# Exploring a minibinder against thioredoxin-dependent peroxiredoxin

The target is thioredoxin-dependent peroxiredoxin.

Target sequence: MPLIEPGRKAPAFTLKDQHGTPHRLSDYAGRDVVLFFYPKDSTPGCTTEACGFEAARARFARHKAVVLGISILDEASKAKFADKHGLTFPLLADADHAVAEKYGVWQEKSLYGRKFMGIARTTYLIGGDGTVRQRWDTVKVKTHAEDVLGTLG

Starting binder sequence: QEEKKEEYLDMAYDAFFGVLYYSKNHSVDEAIEIVKDIYEGIMKDEEIDEETKQEVRKEYEEAIKELKARQ

Every structure and every effect on binding described here is computed, not measured.

## Step 1: Tyr13→Met

Is Tyr13→Met worth making in the binder?

Prediction: Probably, yes; a gain in binding is expected. On the binder's first helix, Tyr13 rests against target Thr43 and Pro44. Methionine touches only Thr43, and binder Asp10 now nestles against that threonine too. A slim, flexible side chain may fit here more easily than a rigid ring. This design becomes the baseline, the best so far, on which further substitutions are made.

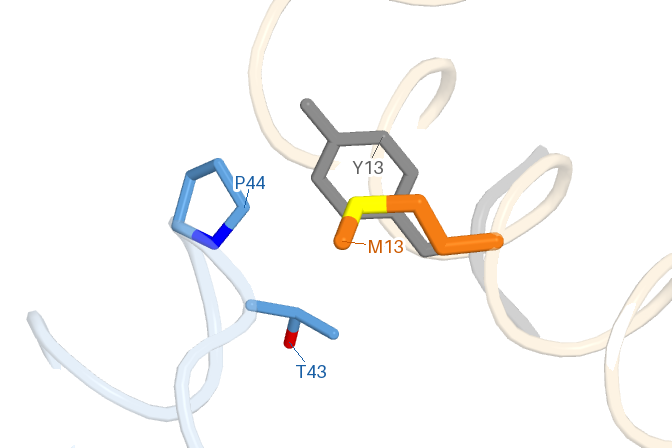
Binder Tyr13→Met beside target Thr43 and Pro44, with the old side chain gray, the new one orange and target residues blue. Here and below, any dashes link polar atoms that lie close in one sampled model; the text counts only contacts that most of the models share.

## Step 2: Met11→Leu

What does Met11→Leu do to the interaction with the target?

Prediction: It loosens the modelled interaction. Both side chains reach from the first helix to target Leu111, and both are hydrophobic, so the contacts do not explain the loss. The baseline keeps Met11.

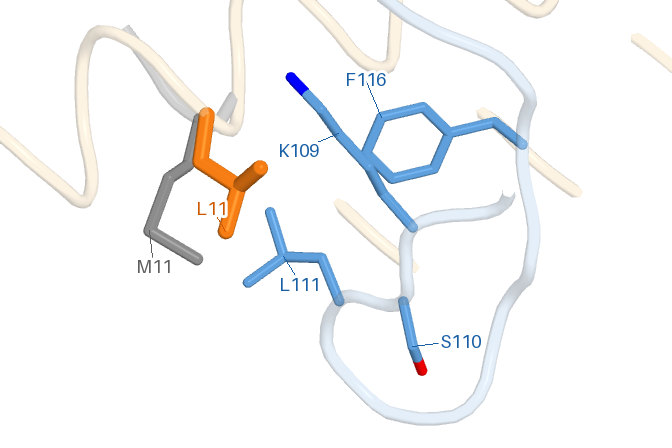
Binder Met11→Leu with target Lys109, Ser110, Leu111 and Phe116.

## Step 3: Asp14→Glu

Does Asp14→Glu help, hurt or make no difference?

Prediction: It makes little difference. Either acid forms a salt bridge from the first helix to target Lys109. The longer glutamate trades contact with target Phe116 for Pro39, while binder Asp10 sits less snugly against target Gly45. Keeping the charge pair may be what matters. The baseline stands.

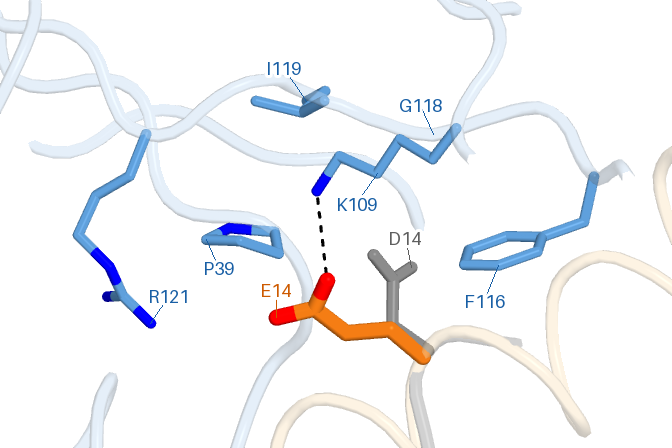
Binder Asp14→Glu among target residues including Pro39, Lys109 and Phe116.

## Step 4: Phe17→Trp

Is it true that Phe17→Trp would impair recognition of the target?

Prediction: True, recognition is expected to suffer. Binder Phe17, on the first helix, lies against target Lys40, Ile72 and Leu73. Tryptophan retains only Lys40, and binder Asp10 loses its close fit against target Thr43. The larger ring seems poorly shaped for this mostly hydrophobic patch, and Phe17 stays.

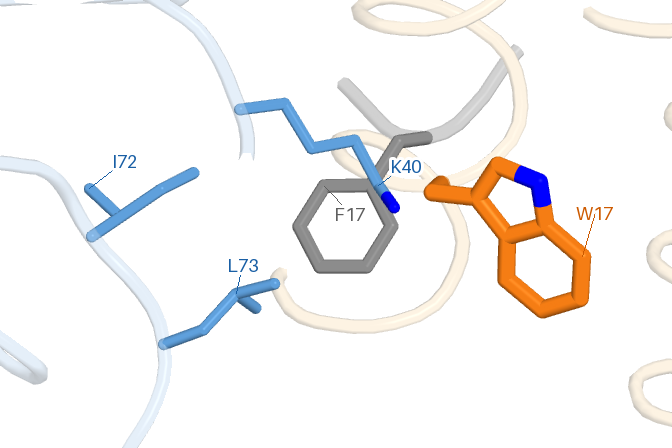
Binder Phe17→Trp with target Lys40, Ile72 and Leu73.

## Step 5: Phe17→Tyr and Ile42→Ala

Are Phe17→Tyr and Ile42→Ala worth making together?

Prediction: Probably not; binding is predicted to fall. Tyrosine adds a hydroxyl and still meets target Lys40, Ile72 and Leu73. On the binder's second helix, alanine touches target Tyr112 as the larger isoleucine does. With the same partners throughout, the cause is unclear, and neither substitution can be singled out. The baseline is unchanged.

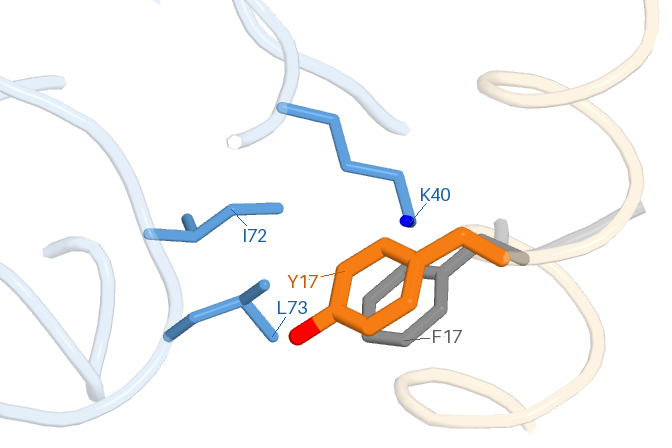
Binder Phe17→Tyr near target Lys40, Ile72 and Leu73.

## Step 6: Gly18→Met and Ile42→Ala

How do Gly18→Met and Ile42→Ala affect the interaction?

Prediction: Not notably; the modelled interaction holds. Binder Gly18, on the first helix, only grazes target Phe116 and Met117, whereas methionine reaches target Ile72, Trp106, Phe116 and Gly118. Binder Tyr22 gains a hydrogen bond to the backbone of target Ala95, and binder Ala42 preserves the contact with target Tyr112. The broader contact brings no net gain, so the pair is set aside.

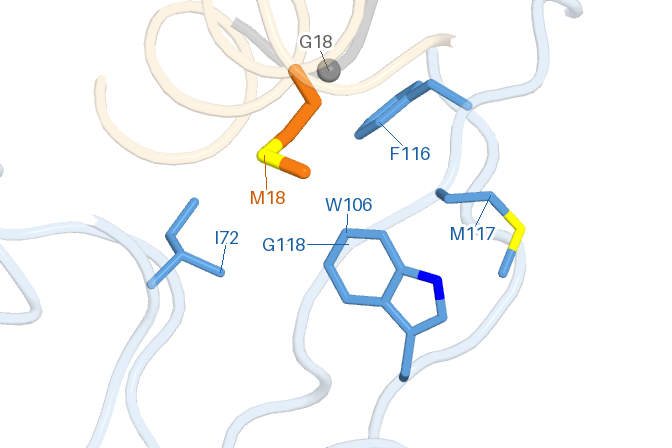
Binder Gly18→Met with target Ile72, Trp106, Phe116, Met117 and Gly118.

## Step 7: Glu7→Asn and Ile42→Ala

How would you rate Glu7→Asn with Ile42→Ala: helpful, harmful or neutral?

Prediction: Helpful to computed binding. Position 7, on the binder's first helix, has no lasting contact with the target either way, and position 42 stays against target Tyr112. Elsewhere, binder Glu2 gains a salt bridge to target Lys142, and binder Ala15 meets target Leu111. The benefit may be indirect, through a small shift in how the helix sits, and cannot be assigned to either substitution alone. Both enter the baseline.

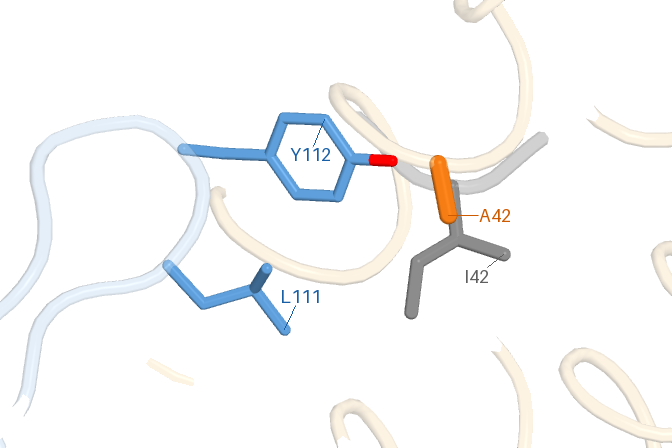
Binder Ile42→Ala beside target Leu111 and Tyr112.

## Step 8: Asp14→Glu and Phe17→Tyr

Asp14→Glu with Phe17→Tyr would impair recognition of the target. True?

Prediction: Not true; recognition is expected to stay steady. Glutamate again keeps the salt bridge to target Lys109 and reaches target Pro39, while binder Asp10 fits less closely against target Gly45. Tyrosine retains the ring's target partners, Lys40, Ile72 and Leu73. Conserving both charge and ring may explain the even result. The baseline stays as it is.

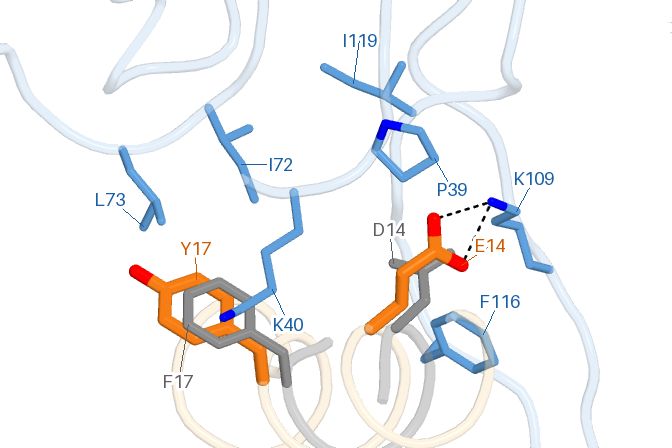
Binder Asp14→Glu and Phe17→Tyr with target residues including Pro39, Lys40, Ile72, Leu73 and Lys109.

## Step 9: Met11→Leu, Ala12→Val and Asp14→Glu

Is it worth combining Met11→Leu, Ala12→Val and Asp14→Glu?

Prediction: Probably, yes; stronger binding is predicted. Binder Leu11 keeps methionine's contact with target Leu111 and adds Phe116. Next along the helix, valine settles against target Leu111, which alanine only brushes. Binder Glu14 holds the salt bridge to target Lys109 and adds Pro39.

Binder Glu3 also meets target Val141 and hydrogen-bonds to its backbone, and binder Tyr8 hydrogen-bonds to target Tyr112. In exchange, binder Glu2, Asp10 and Ala15 lose their contacts with target Lys142, Pro44 and Leu111, respectively. Fuller hydrophobic cover of target Leu111 and Phe116 may account for the gain, although valine is never tested alone. All three substitutions join the baseline.

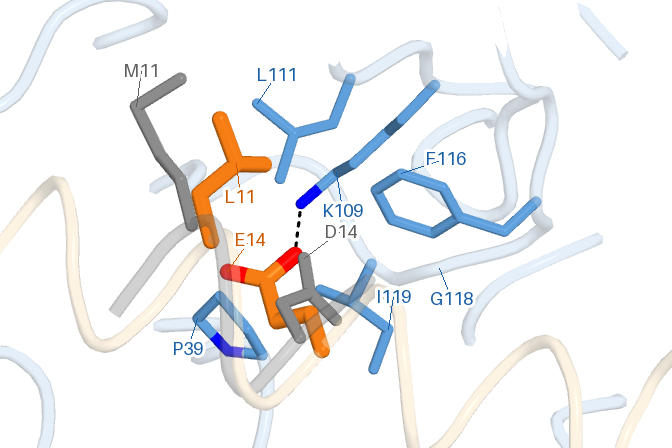
Binder Asp14→Glu and Met11→Leu with target residues including Pro39, Lys109, Leu111 and Phe116.

## Step 10: Phe17→Tyr, Gly18→Lys and Asp45→Val

What do Phe17→Tyr, Gly18→Lys and Asp45→Val do to the interaction?

Prediction: They greatly loosen the modelled interaction. Tyrosine keeps the ring's usual partners. Lysine, unlike glycine, presses against target Phe116 and hydrogen-bonds to the backbone of target Met117. In a binder loop, valine still touches target Tyr112 but cannot make aspartate's hydrogen bond to it.

Binder Glu14 shifts from target Pro39 toward Lys109 and Phe116, and binder Glu3 and Tyr22 lose their close fit with target Val141 and Ile72, respectively. The missing hydrogen bond and a charge placed beside hydrophobic residues are both plausible costs. None of the three is kept.

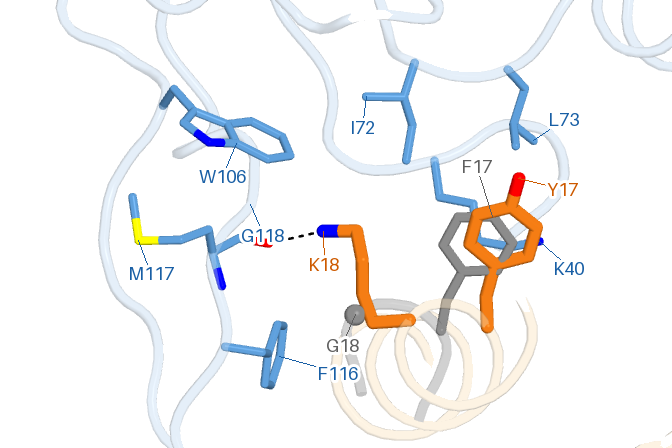
Binder Phe17→Tyr and Gly18→Lys with target residues including Lys40, Ile72, Leu73, Phe116 and Met117.

## Step 11: Ala15→Thr

Is Ala15→Thr helpful, harmful or neutral?

Prediction: Harmful, with a large drop in computed binding. Both residues lie against target Phe116 from the first helix. Binder Glu14 and Ile38 even gain contacts, with target Phe116 and Tyr112 respectively, so the contacts alone do not explain the drop. Threonine's branched, polar side chain may be hard to accommodate so near the ring. Ala15 stays.

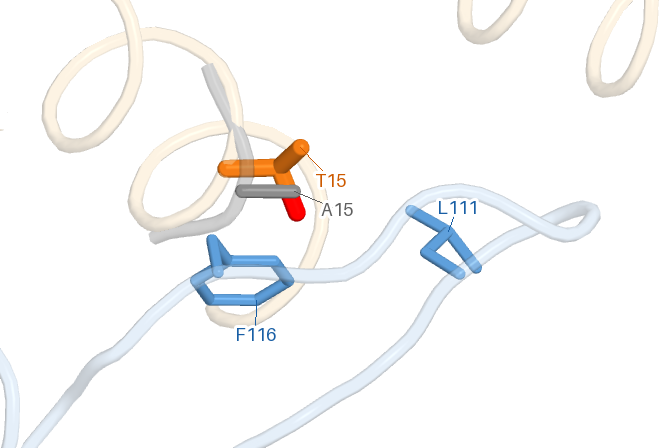
Binder Ala15→Thr beside target Leu111 and Phe116.

## Step 12: Gly18→Met

Would Gly18→Met on its own impair recognition of the target?

Prediction: No; recognition is expected to hold. Methionine lies against target Trp106 and Phe116, where glycine offers almost no contact. Binder Glu14 draws closer to target Lys109 and Phe116, and binder Tyr22 hydrogen-bonds to the backbone of target Ala95. However, binder Phe17 loses target Ile72, and binder Tyr22 loses target Trp106, so gains and losses may cancel. The baseline keeps Gly18.

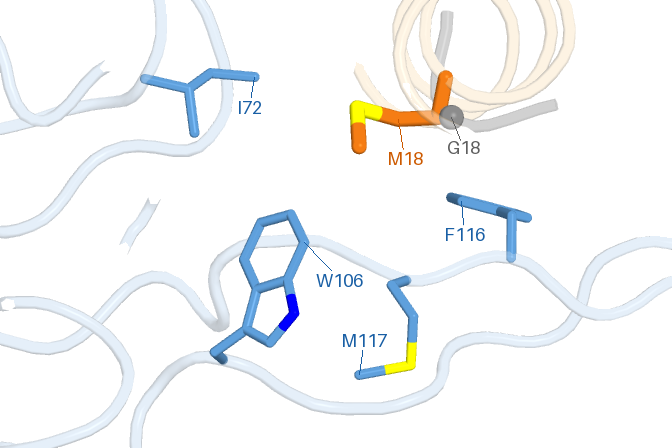
Binder Gly18→Met with target Ile72, Trp106, Phe116 and Met117.

## Step 13: Glu6→Leu and Ser23→Gly

Are Glu6→Leu and Ser23→Gly worth adopting?

Prediction: Not for binding; no real change is expected. On the first helix, binder Glu6 touches target Pro44 and hydrogen-bonds to target Thr48. Leucine gives up that bond but contacts target Pro44, Thr48, Val141 and Lys142, while binder Glu3 gains a hydrogen bond to that lysine's backbone. This may be an even trade. Binder loop position 23 makes no consistent target contact in either form. Neither substitution is kept.

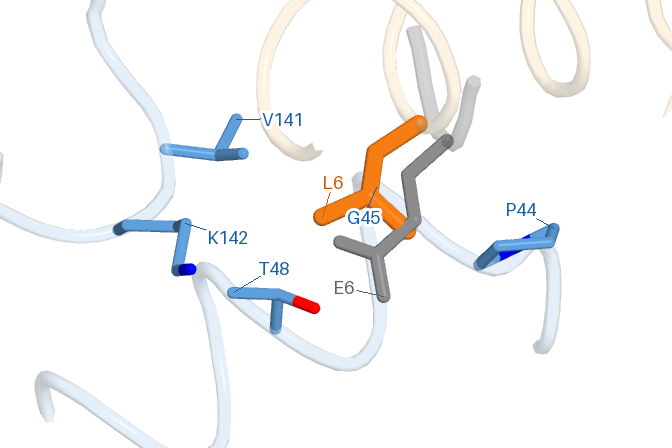
Binder Glu6→Leu with target Pro44, Gly45, Thr48, Val141 and Lys142.

## Step 14: Phe17→Tyr

What does Phe17→Tyr alone do to the interaction?

Prediction: Nothing notable; the modelled interaction holds. Both rings sit against target Lys40, Ile72 and Leu73, so the hydroxyl appears tolerated. Because step 10 uses this same baseline, its loss probably involves Gly18→Lys, Asp45→Val or both. Phe17 stays.

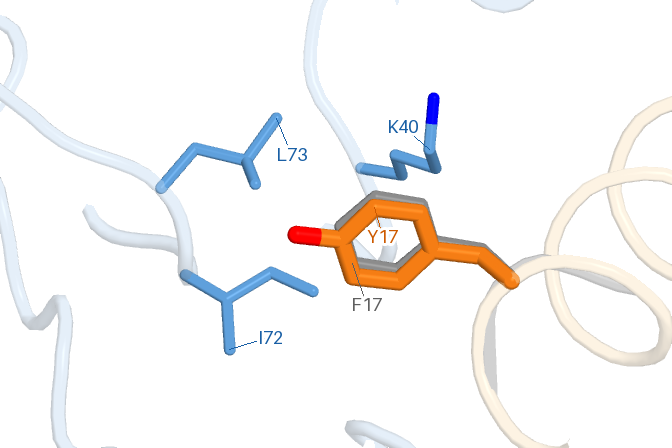
Binder Phe17→Tyr beside target Lys40, Ile72 and Leu73.

## Step 15: Phe17→Tyr and Ile48→Val

Does Phe17→Tyr with Ile48→Val help, hurt or come out neutral?

Prediction: It comes out neutral. Tyrosine again preserves the ring's contacts. Binder loop residue 48 only skims target Tyr112 as either isoleucine or valine, so trimming it presumably removes little from the interface. The baseline is unchanged.

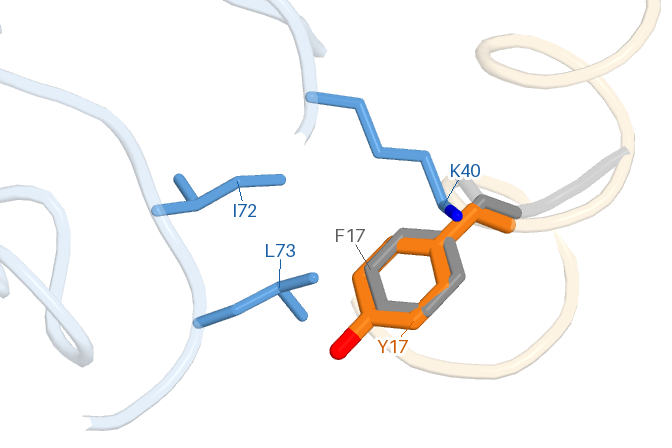
Binder Phe17→Tyr with target Lys40, Ile72 and Leu73.

## Step 16: Gln1→Asn

Gln1→Asn would impair recognition of the target. True?

Prediction: Not true; computed recognition stays steady. Neither amide, at the very start of the binder, makes a stable contact with the target, which likely explains the indifference. Gln1 remains.

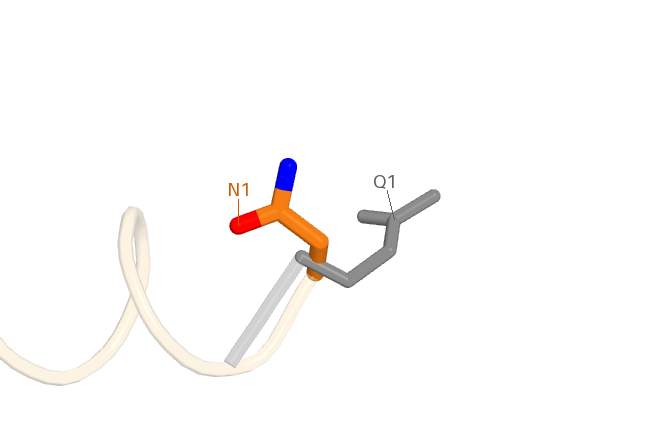
Binder Gln1→Asn, with no target residue near enough to be drawn.

## Step 17: Glu6→Arg, Asp10→Glu and Glu14→Asp

Is the combination of Glu6→Arg, Asp10→Glu and Glu14→Asp worthwhile?

Prediction: Probably not; binding is predicted to fall sharply. Arginine loses glutamate's contacts with target Pro44 and Thr48 and puts a positive charge near target Lys142. Binder Glu10 keeps the salt bridge to target Arg121 and the hydrogen bonds to target Thr43 and the Gly45 backbone. However, it lacks aspartate's snug fit there and its hydrogen bond to the backbone of target Cys46.

Binder Asp14 still pairs with target Lys109 but leaves Pro39. Binder Glu3 also parts from target Val141, and binder Tyr8 loses its hydrogen bond to target Tyr112. Charge repulsion and an overlong acid at binder position 10 are plausible causes, though neither is isolated. The baseline stands.

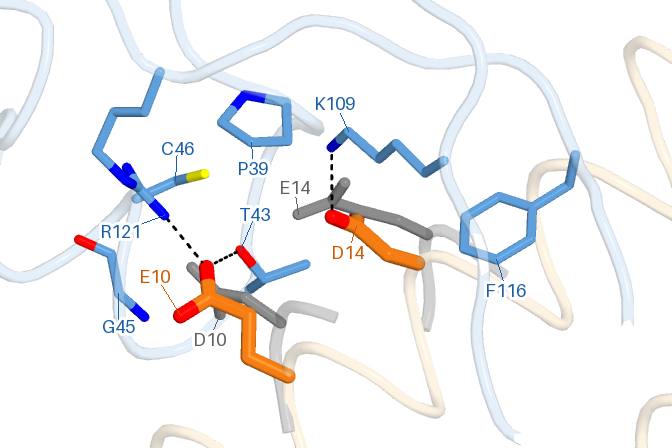
Binder Asp10→Glu and Glu14→Asp with target residues including Pro39, Thr43, Gly45, Cys46, Lys109 and Arg121.

## The resulting design

The best design is the baseline from step 9, predicted to bind far better than the starting binder. It carries Glu7→Asn, Met11→Leu, Ala12→Val, Tyr13→Met, Asp14→Glu and Ile42→Ala.

Final binder sequence: QEEKKENYLDLVMEAFFGVLYYSKNHSVDEAIEIVKDIYEGAMKDEEIDEETKQEVRKEYEEAIKELKARQ

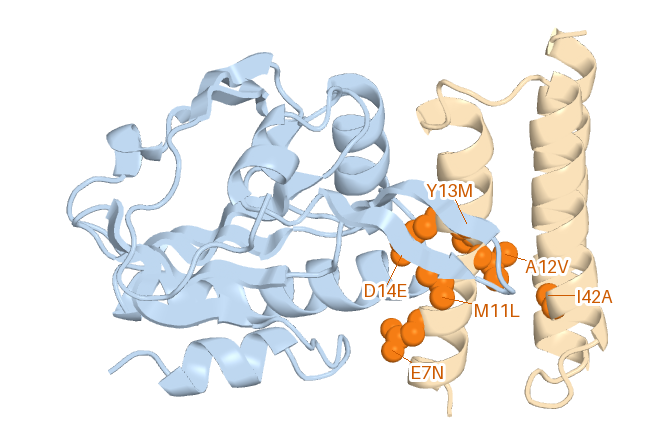
The whole final complex, with the target pale blue, the binder pale orange and side chains that differ from the start as orange spheres.

## What this target wants from a binder

The predictions favor a first helix that combines well-placed acids with compact hydrophobic side chains. Binder Asp10 appears central, engaging target Thr43, Arg121 and the backbone of Gly45 and Cys46. Either acid at binder position 14 pairs with target Lys109. Binder Leu11, Val12 and Ala15 cover target Leu111 and Phe116, although leucine is favored only alongside Val12 and Glu14. Methionine is preferred to tyrosine at binder position 13, and phenylalanine or tyrosine suits position 17, against target Lys40, Ile72 and Leu73.

Around this core, binder Ala42 and Asp45 meet target Tyr112. Binder Tyr22 lies against target Ile72, His97 and Trp106, and binder Ile34, Asp37 and Ile38 flank target Arg114, but these positions are never varied.

The predictions argue against tryptophan at binder position 17 and threonine at 15. Less certainly, since they appear only in combinations, they disfavor a positive charge at 6 or 18, a longer acid at 10 and valine at 45. Extra contact alone, as with methionine at 18, does not ensure better predicted binding.